A nanobody against an IrrE N-terminal-like domain-containing protein

The target was an IrrE N-terminal-like domain-containing protein, possibly just one domain of it: MSRRKNKGAKVIWRKLGKERAWGQATIGENLIEIDPRLGAKRQLEVLCHEQGHLTFPEKTEAEIDRLGKDLANLLWAQNYRRVLISPNSKPPRIS

The starting binder was this nanobody: DVQLVESGGGLVNPGGSLRLSCAASGRIYSNFAMGWFRQAPGKEREFVVAIRRGEIKKDAVSLEGRFTISRDNAKNTVYLQINSLRPEDTAVYYCASDVTIRRYISSDPKDYQYWGQGTLVTVSS

Co-folded model of the target and the binder:
């Protein structure tokens, strides 16, 4: 029960040049790895895509791609954005 | 948690055939690559073949179509059919699983998280 944490997947942001992919999911570790060099909307899409693999490891790449695109388009249209927090950064303005 | 158990190895004459089996326990999904590596005496472990859903990746240089992989999803088992066996095919054959969902099948043993203990194939005259 407690292993089904409420905090979601672990996300590691690193260059994935050797993997020749923008993201990847490792099911047994509840892990997403994502290349930070993408533009913000594409990062959101890849994040949704890889979460799809963790949630539905049996689904095809095509099914997960559709889910990731649809979720990313929805969230982007509703102005969800990733905020990077550093010790000295100001909070972003919400518009 | 995944456990892999190989079987089907043994002593065989050149030109013969063997079918190796790899039974998986635990949760294995078709999106995971499952495949075979081998290690000959004094050599490094090398990629043979793997399958993910219906996609197959082979080591084309050394195999010449003599190695065929298949999967029985109902039994959670992967098979390696080896035909026209040659003395140079003598090796310990390992089943492995890559539980990272990638865009293509990796041939790098470091990308495989779960391994069987291996089954010995010996080809002699």
């Amino acid at each position: 029960m407690s292993r089904r944490k409420n905090k979601g997947a672990k996300v590691i942001w690193r260059k994935l040049g050797k993997e020749r992919a923008w993201g990847q999911a490792t099911i047994g570790e509840n892990l997403i790895e994502i290349d930070p060099r993408l533009g913000a909307k594409r990062q959101l899409e890849v994040l949704c895509h890889e979460q799809g693999h963790l949630t539905f490891p049996e689904k095809t790449e095509a099914e997960i791609d559709r889910l990731g695109k649809d979720l990313a388009n929805l969230l982007w249209a509703q102005n969800y954005r990733r905020v990077l927090i550093s010790p000295n950064s100001k909070p972003p303005r919400i518009s | 948690d995944v456990q892999l158990v190989e079987s089907g190895g043994g002593l065989v004459n050149p030109g013969g055939s063997l079918r190796l089996s790899c039974a998986a326990s635990g949760r294995i999904y078709s999106n995971f690559a499952m495949g075979w590596f081998r290690q000959a005496p004094g050599k490094e472990r090398e990629f043979v073949v793997a399958i993910r859903r219906g996609e197959i990746k082979k080591d084309a240089v050394s195999l010449e179509g003599r190695f065929t992989i298949s999967r029985d999803n109902a039994k959670n088992t992967v098979y390696l059919q080896i035909n026209s066996l040659r003395p140079e095919d003598t090796a310990v054959y390992y089943c492995a699983s890559d539980v990272t969902i990638r865009r293509y099948i990796s041939s790098d043993p470091k990308d495989y998280q779960y391994w069987g203990q291996g089954t010995l194939v010996t080809v002699s005259s």

Residues are numbered sequentially along each chain, with no antibody scheme. The site comprised the target's strand at Q24, A25 and T26, the nearby R20, A21 and I27, the loop from P57 to T60, and the helical residues E19, H53 and E61. Nothing here was measured: both structures and binding effects were computed.

At the outset, the binder's CDR3 ran along the target strand, while CDR1 and CDR2 reached toward the loop. Each design was compared with the parent sequence, meaning the best one found up to that point.

We begin in CDR3 with I101->L, which was predicted to impair binding. The isoleucine had made a backbone hydrogen bond with target A25 and packed against target I27 and H53. With leucine, the complex could not be modelled with confidence. Moving the side chain's branch point may have disturbed the fit in this sequence.

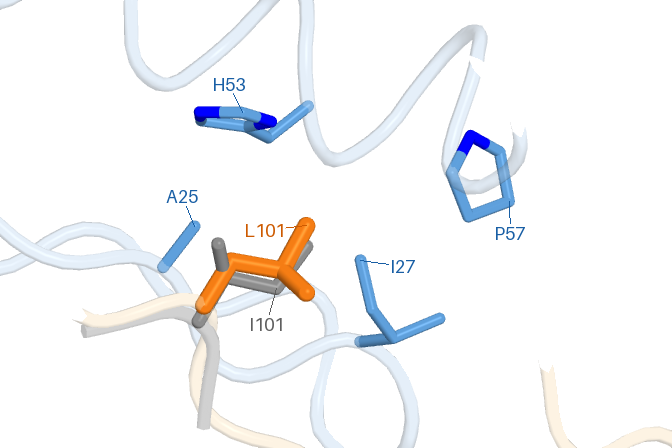
I101->L beside target A25, I27, H53 and P57, with the old side chain gray, the new one orange and target residues blue. Here and below, any dashes link polar atoms that lie close in one sampled model; a bond that most other predictions lack is treated as absent in the text.

In CDR1, F32->W left the score essentially unchanged. Phenylalanine had rested on target I27, which the larger tryptophan only grazed. Meanwhile, binder Y29 gained contact with I27 and binder S30 hydrogen-bonded to target E58, perhaps offsetting the loss. The parent sequence stayed as it was.

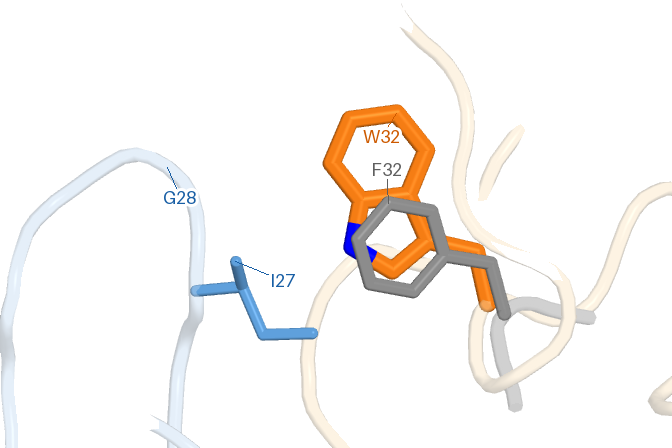
F32->W near target I27 and G28.

Y29->I, also in CDR1, was computed to be about neutral and was not kept. Tyrosine had lain against target P57 and E58, whereas isoleucine found no lasting contact. The ring's packing apparently contributed little.

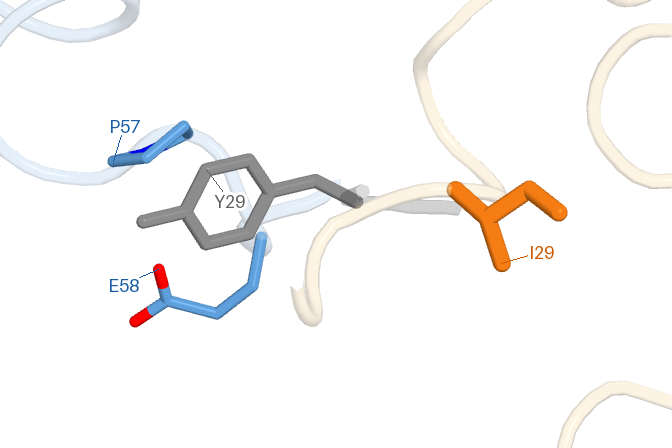
Y29->I near target P57 and E58.

Back in CDR3, V99->N was inferior by the score. Valine had hydrogen-bonded to target I27, backbone to backbone, and the new design had no reliable placement. Asparagine has the same backbone groups, but it favors an extended strand less than valine does, which may have loosened the pairing.

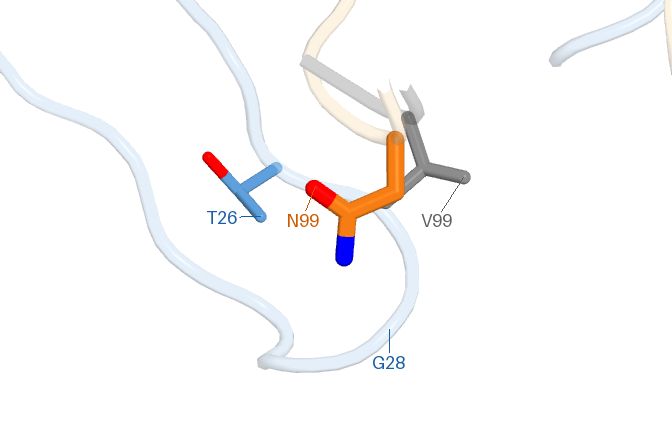
V99->N near target T26 and G28.

Y29->R was computed to be unfavorable. In place of tyrosine's contacts with target P57 and E58, there was no dependable binding mode. Since isoleucine had been tolerated, the long, charged side chain was a likelier cause than the missing ring, even with a target glutamate nearby.

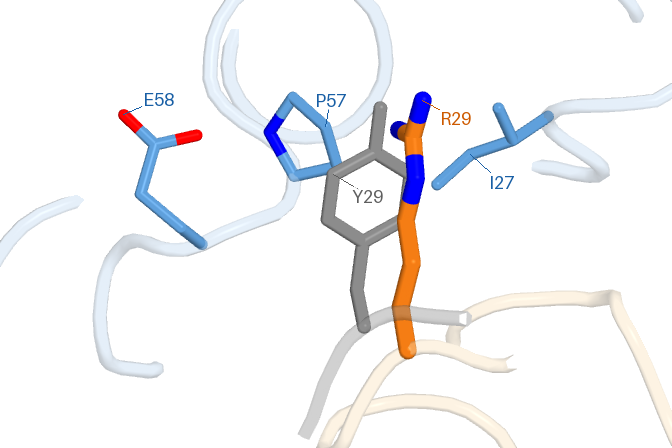
Y29->R near target I27, P57 and E58.

In CDR2, R53->N was predicted to improve binding. Arginine had packed against target T60, while asparagine made no persistent contact, so the contacts did not explain the gain. Shedding a flexible positive side chain near target K59 may have helped. This design became the parent sequence.

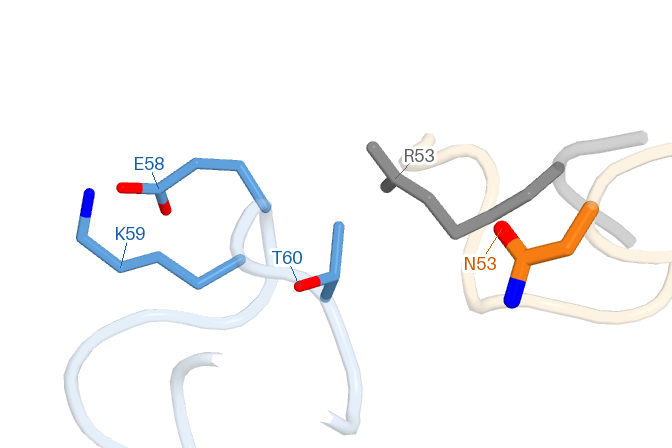
R53->N near target E58, K59 and T60.

On that new background, I101->L was far inferior by the score. Isoleucine had still held target A25 by its backbone and I27 and H53 by its side chain, and leucine again left the binder's position uncertain. The CDR2 replacement had not made it acceptable.

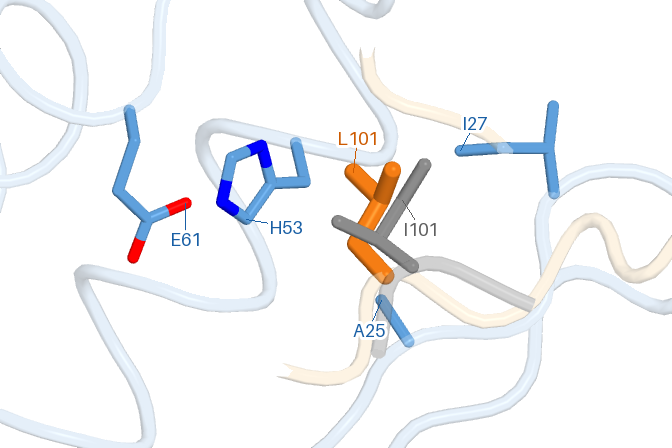
I101->L near target A25, I27, H53 and E61.

At the same position, I101->R was predicted to impair binding severely. No convincing complex emerged. Arginine brought length and charge where a compact hydrocarbon had lain against target I27 and H53, probably a poor match for that surface.

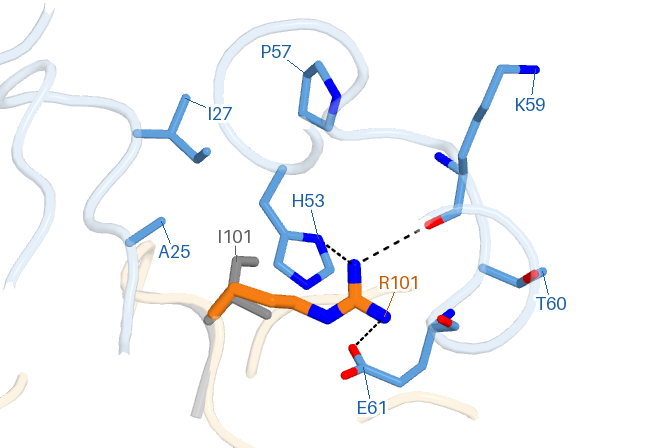
I101->R near target A25, I27, H53, P57, K59, T60 and E61.

One residue back, T100->N was computed to be strongly unfavorable. Threonine had packed against target Q24 and T26 and hydrogen-bonded to T26. Asparagine could in principle hydrogen-bond too, yet the design did not dock confidently. Polarity alone seemed insufficient without threonine's branched, strand-favoring shape.

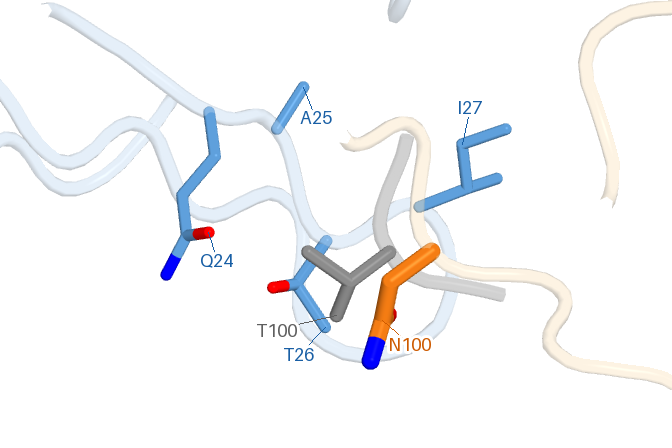
T100->N near target Q24, A25, T26 and I27.

Returning to CDR1, N31->E scored far below the parent sequence. Asparagine had hydrogen-bonded to the backbone of target P57 and K59, and with glutamate the model was unreliable. Glutamate cannot donate a hydrogen bond to a backbone carbonyl, and its charge may have been repelled by target E58 and E61.

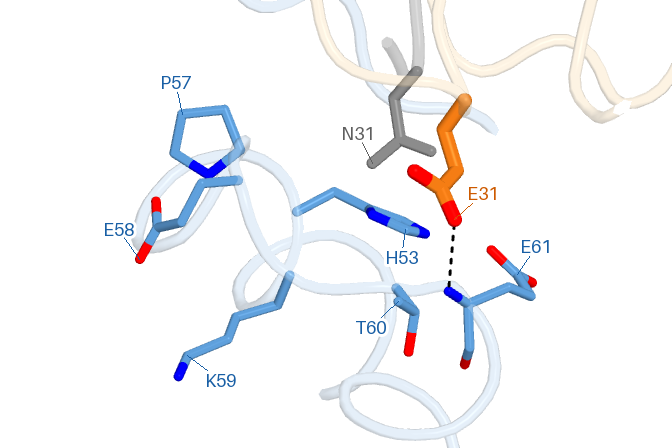
N31->E near target H53 and P57 through E61.

For T100->F, the prediction was a large loss of binding. Threonine's contacts with target Q24 and T26 gave way to an unresolved arrangement. The replacement removed the hydroxyl and added a bulky ring, which plausibly crowded the paired strands.

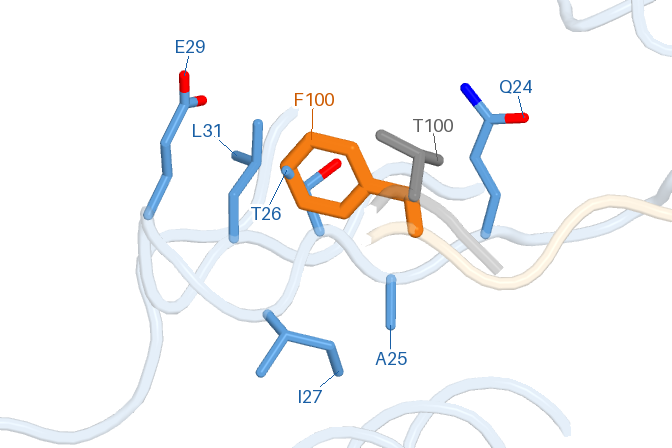
T100->F, laid onto the earlier design's pose, near target Q24, A25, T26, I27, E29 and L31.

Further along CDR3, R102->L was computed to be very unfavorable. Arginine had hydrogen-bonded to target Q24 in the starting design but only brushed it in this parent sequence. The leucine design could not be placed with confidence, an effect that so light a contact did not explain.

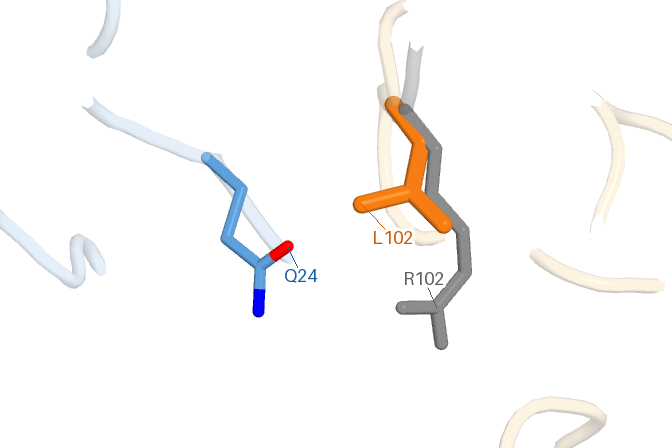
R102->L near target Q24.

I105->P, also in CDR3, was superior by the score. Neither residue had a stable contact with the target. Elsewhere, binder R52 gained a salt bridge with target E61, while binder N31 lost its bond to the backbone of target P57, and binder Y104 left target E19. Proline restricts the backbone, so it may have acted by shaping the loop. It joined N53 in the parent sequence.

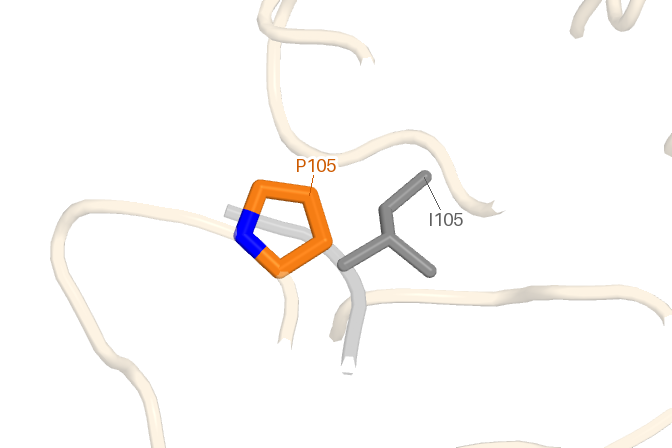
I105->P, with no target residue close enough to be drawn.

With the proline in place, I101->Q was predicted to impair binding greatly. Isoleucine's contacts with target A25, I27 and H53 were succeeded by no trustworthy model. As with arginine, a polar end group presumably suited this packing site poorly.

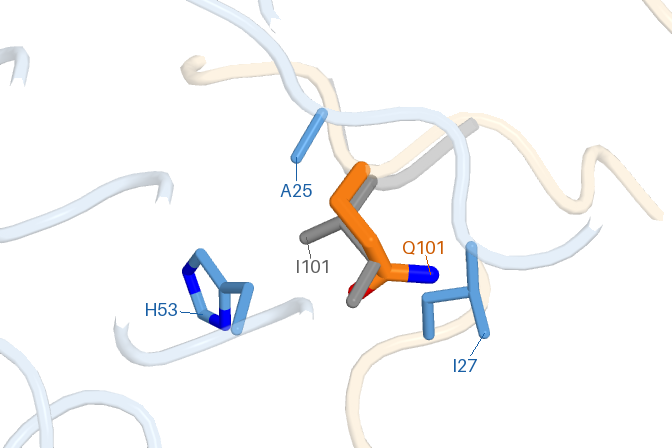
I101->Q near target A25, I27 and H53.

T100->V proved inferior by the score. Valine has nearly threonine's shape and kept the packing on target Q24 and T26, but it could not hydrogen-bond to T26. Binder V99 also lost its backbone bond with target I27. New contacts, from binder Y29 to target I27 and binder R102 to target Q24, did not compensate. Together with the asparagine and phenylalanine designs, this suggested that both shape and hydroxyl mattered.

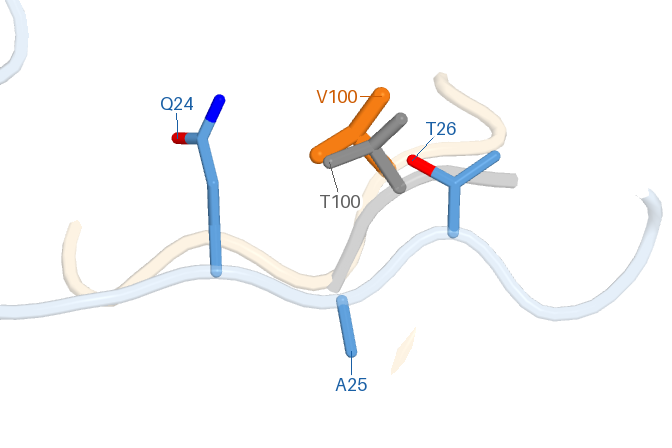
T100->V near target Q24, A25 and T26.

In the parent sequence carrying N53 and P105, I101->L was predicted to improve binding greatly, and it was kept. Like isoleucine, leucine made the backbone bond with target A25 and packed on target I27 and H53. Binder N31 lost its bond to the backbone of target K59 and gained one to target H53, and binder N53 came to rest on target E61. The same replacement had lost twice before, and only P105 distinguished this attempt from the previous one. The proline may therefore have set the loop in a shape that accommodated leucine.

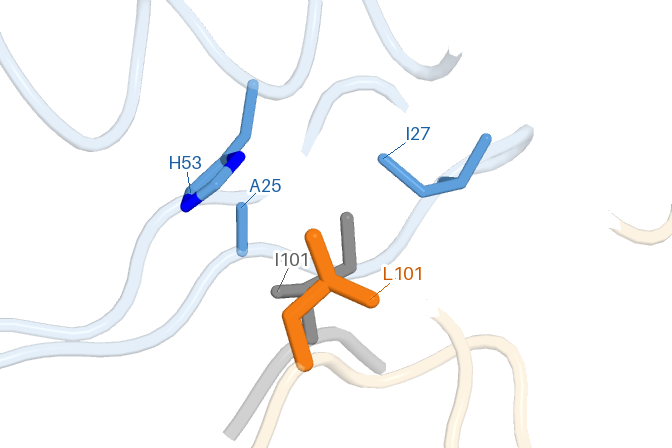
I101->L near target A25, I27 and H53.

The best design overall thus combined R53->N, I105->P and I101->L. It was far superior to the start by the score, although its predicted interface was only moderately confident.

Its sequence was: DVQLVESGGGLVNPGGSLRLSCAASGRIYSNFAMGWFRQAPGKEREFVVAIRNGEIKKDAVSLEGRFTISRDNAKNTVYLQINSLRPEDTAVYYCASDVTLRRYPSSDPKDYQYWGQGTLVTVSS

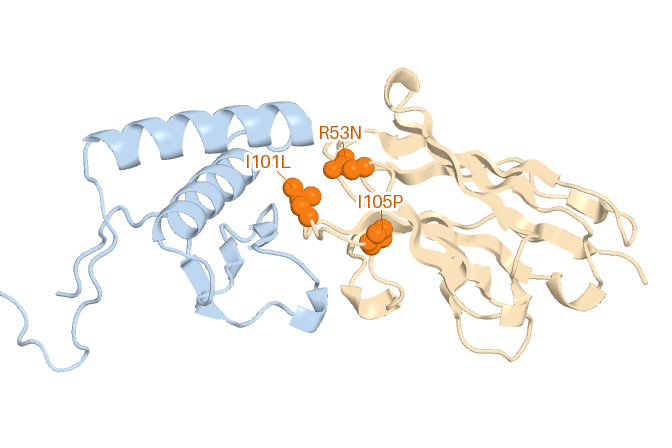
The final complex, with the target pale blue, the binder pale orange and the side chains that differ from the start as orange spheres.

So what did this target want? The predictions favored a CDR3 paired with the target strand, with binder positions 99 and 101 making backbone bonds to target I27 and A25. Valine was preferred to asparagine at 99. Threonine at 100 supplied both packing and a hydrogen bond to target T26. Position 101 needed an aliphatic side chain against target I27 and H53, with leucine favored only once proline occupied 105.

Around that core, the predictions favored asparagine at binder position 31, which ended up bonded to target H53 and E61. They also favored asparagine at 53, beside the salt bridge from binder R52 to target E61, and keeping arginine at 102. The binder's positions 29 and 32 were more forgiving, accepting isoleucine and tryptophan without gain. The replacements predicted to impair binding, and so to be avoided, included polar or charged residues at 101, bulk or loss of the hydroxyl at 100, glutamate at 31, arginine at 29 and leucine at 102.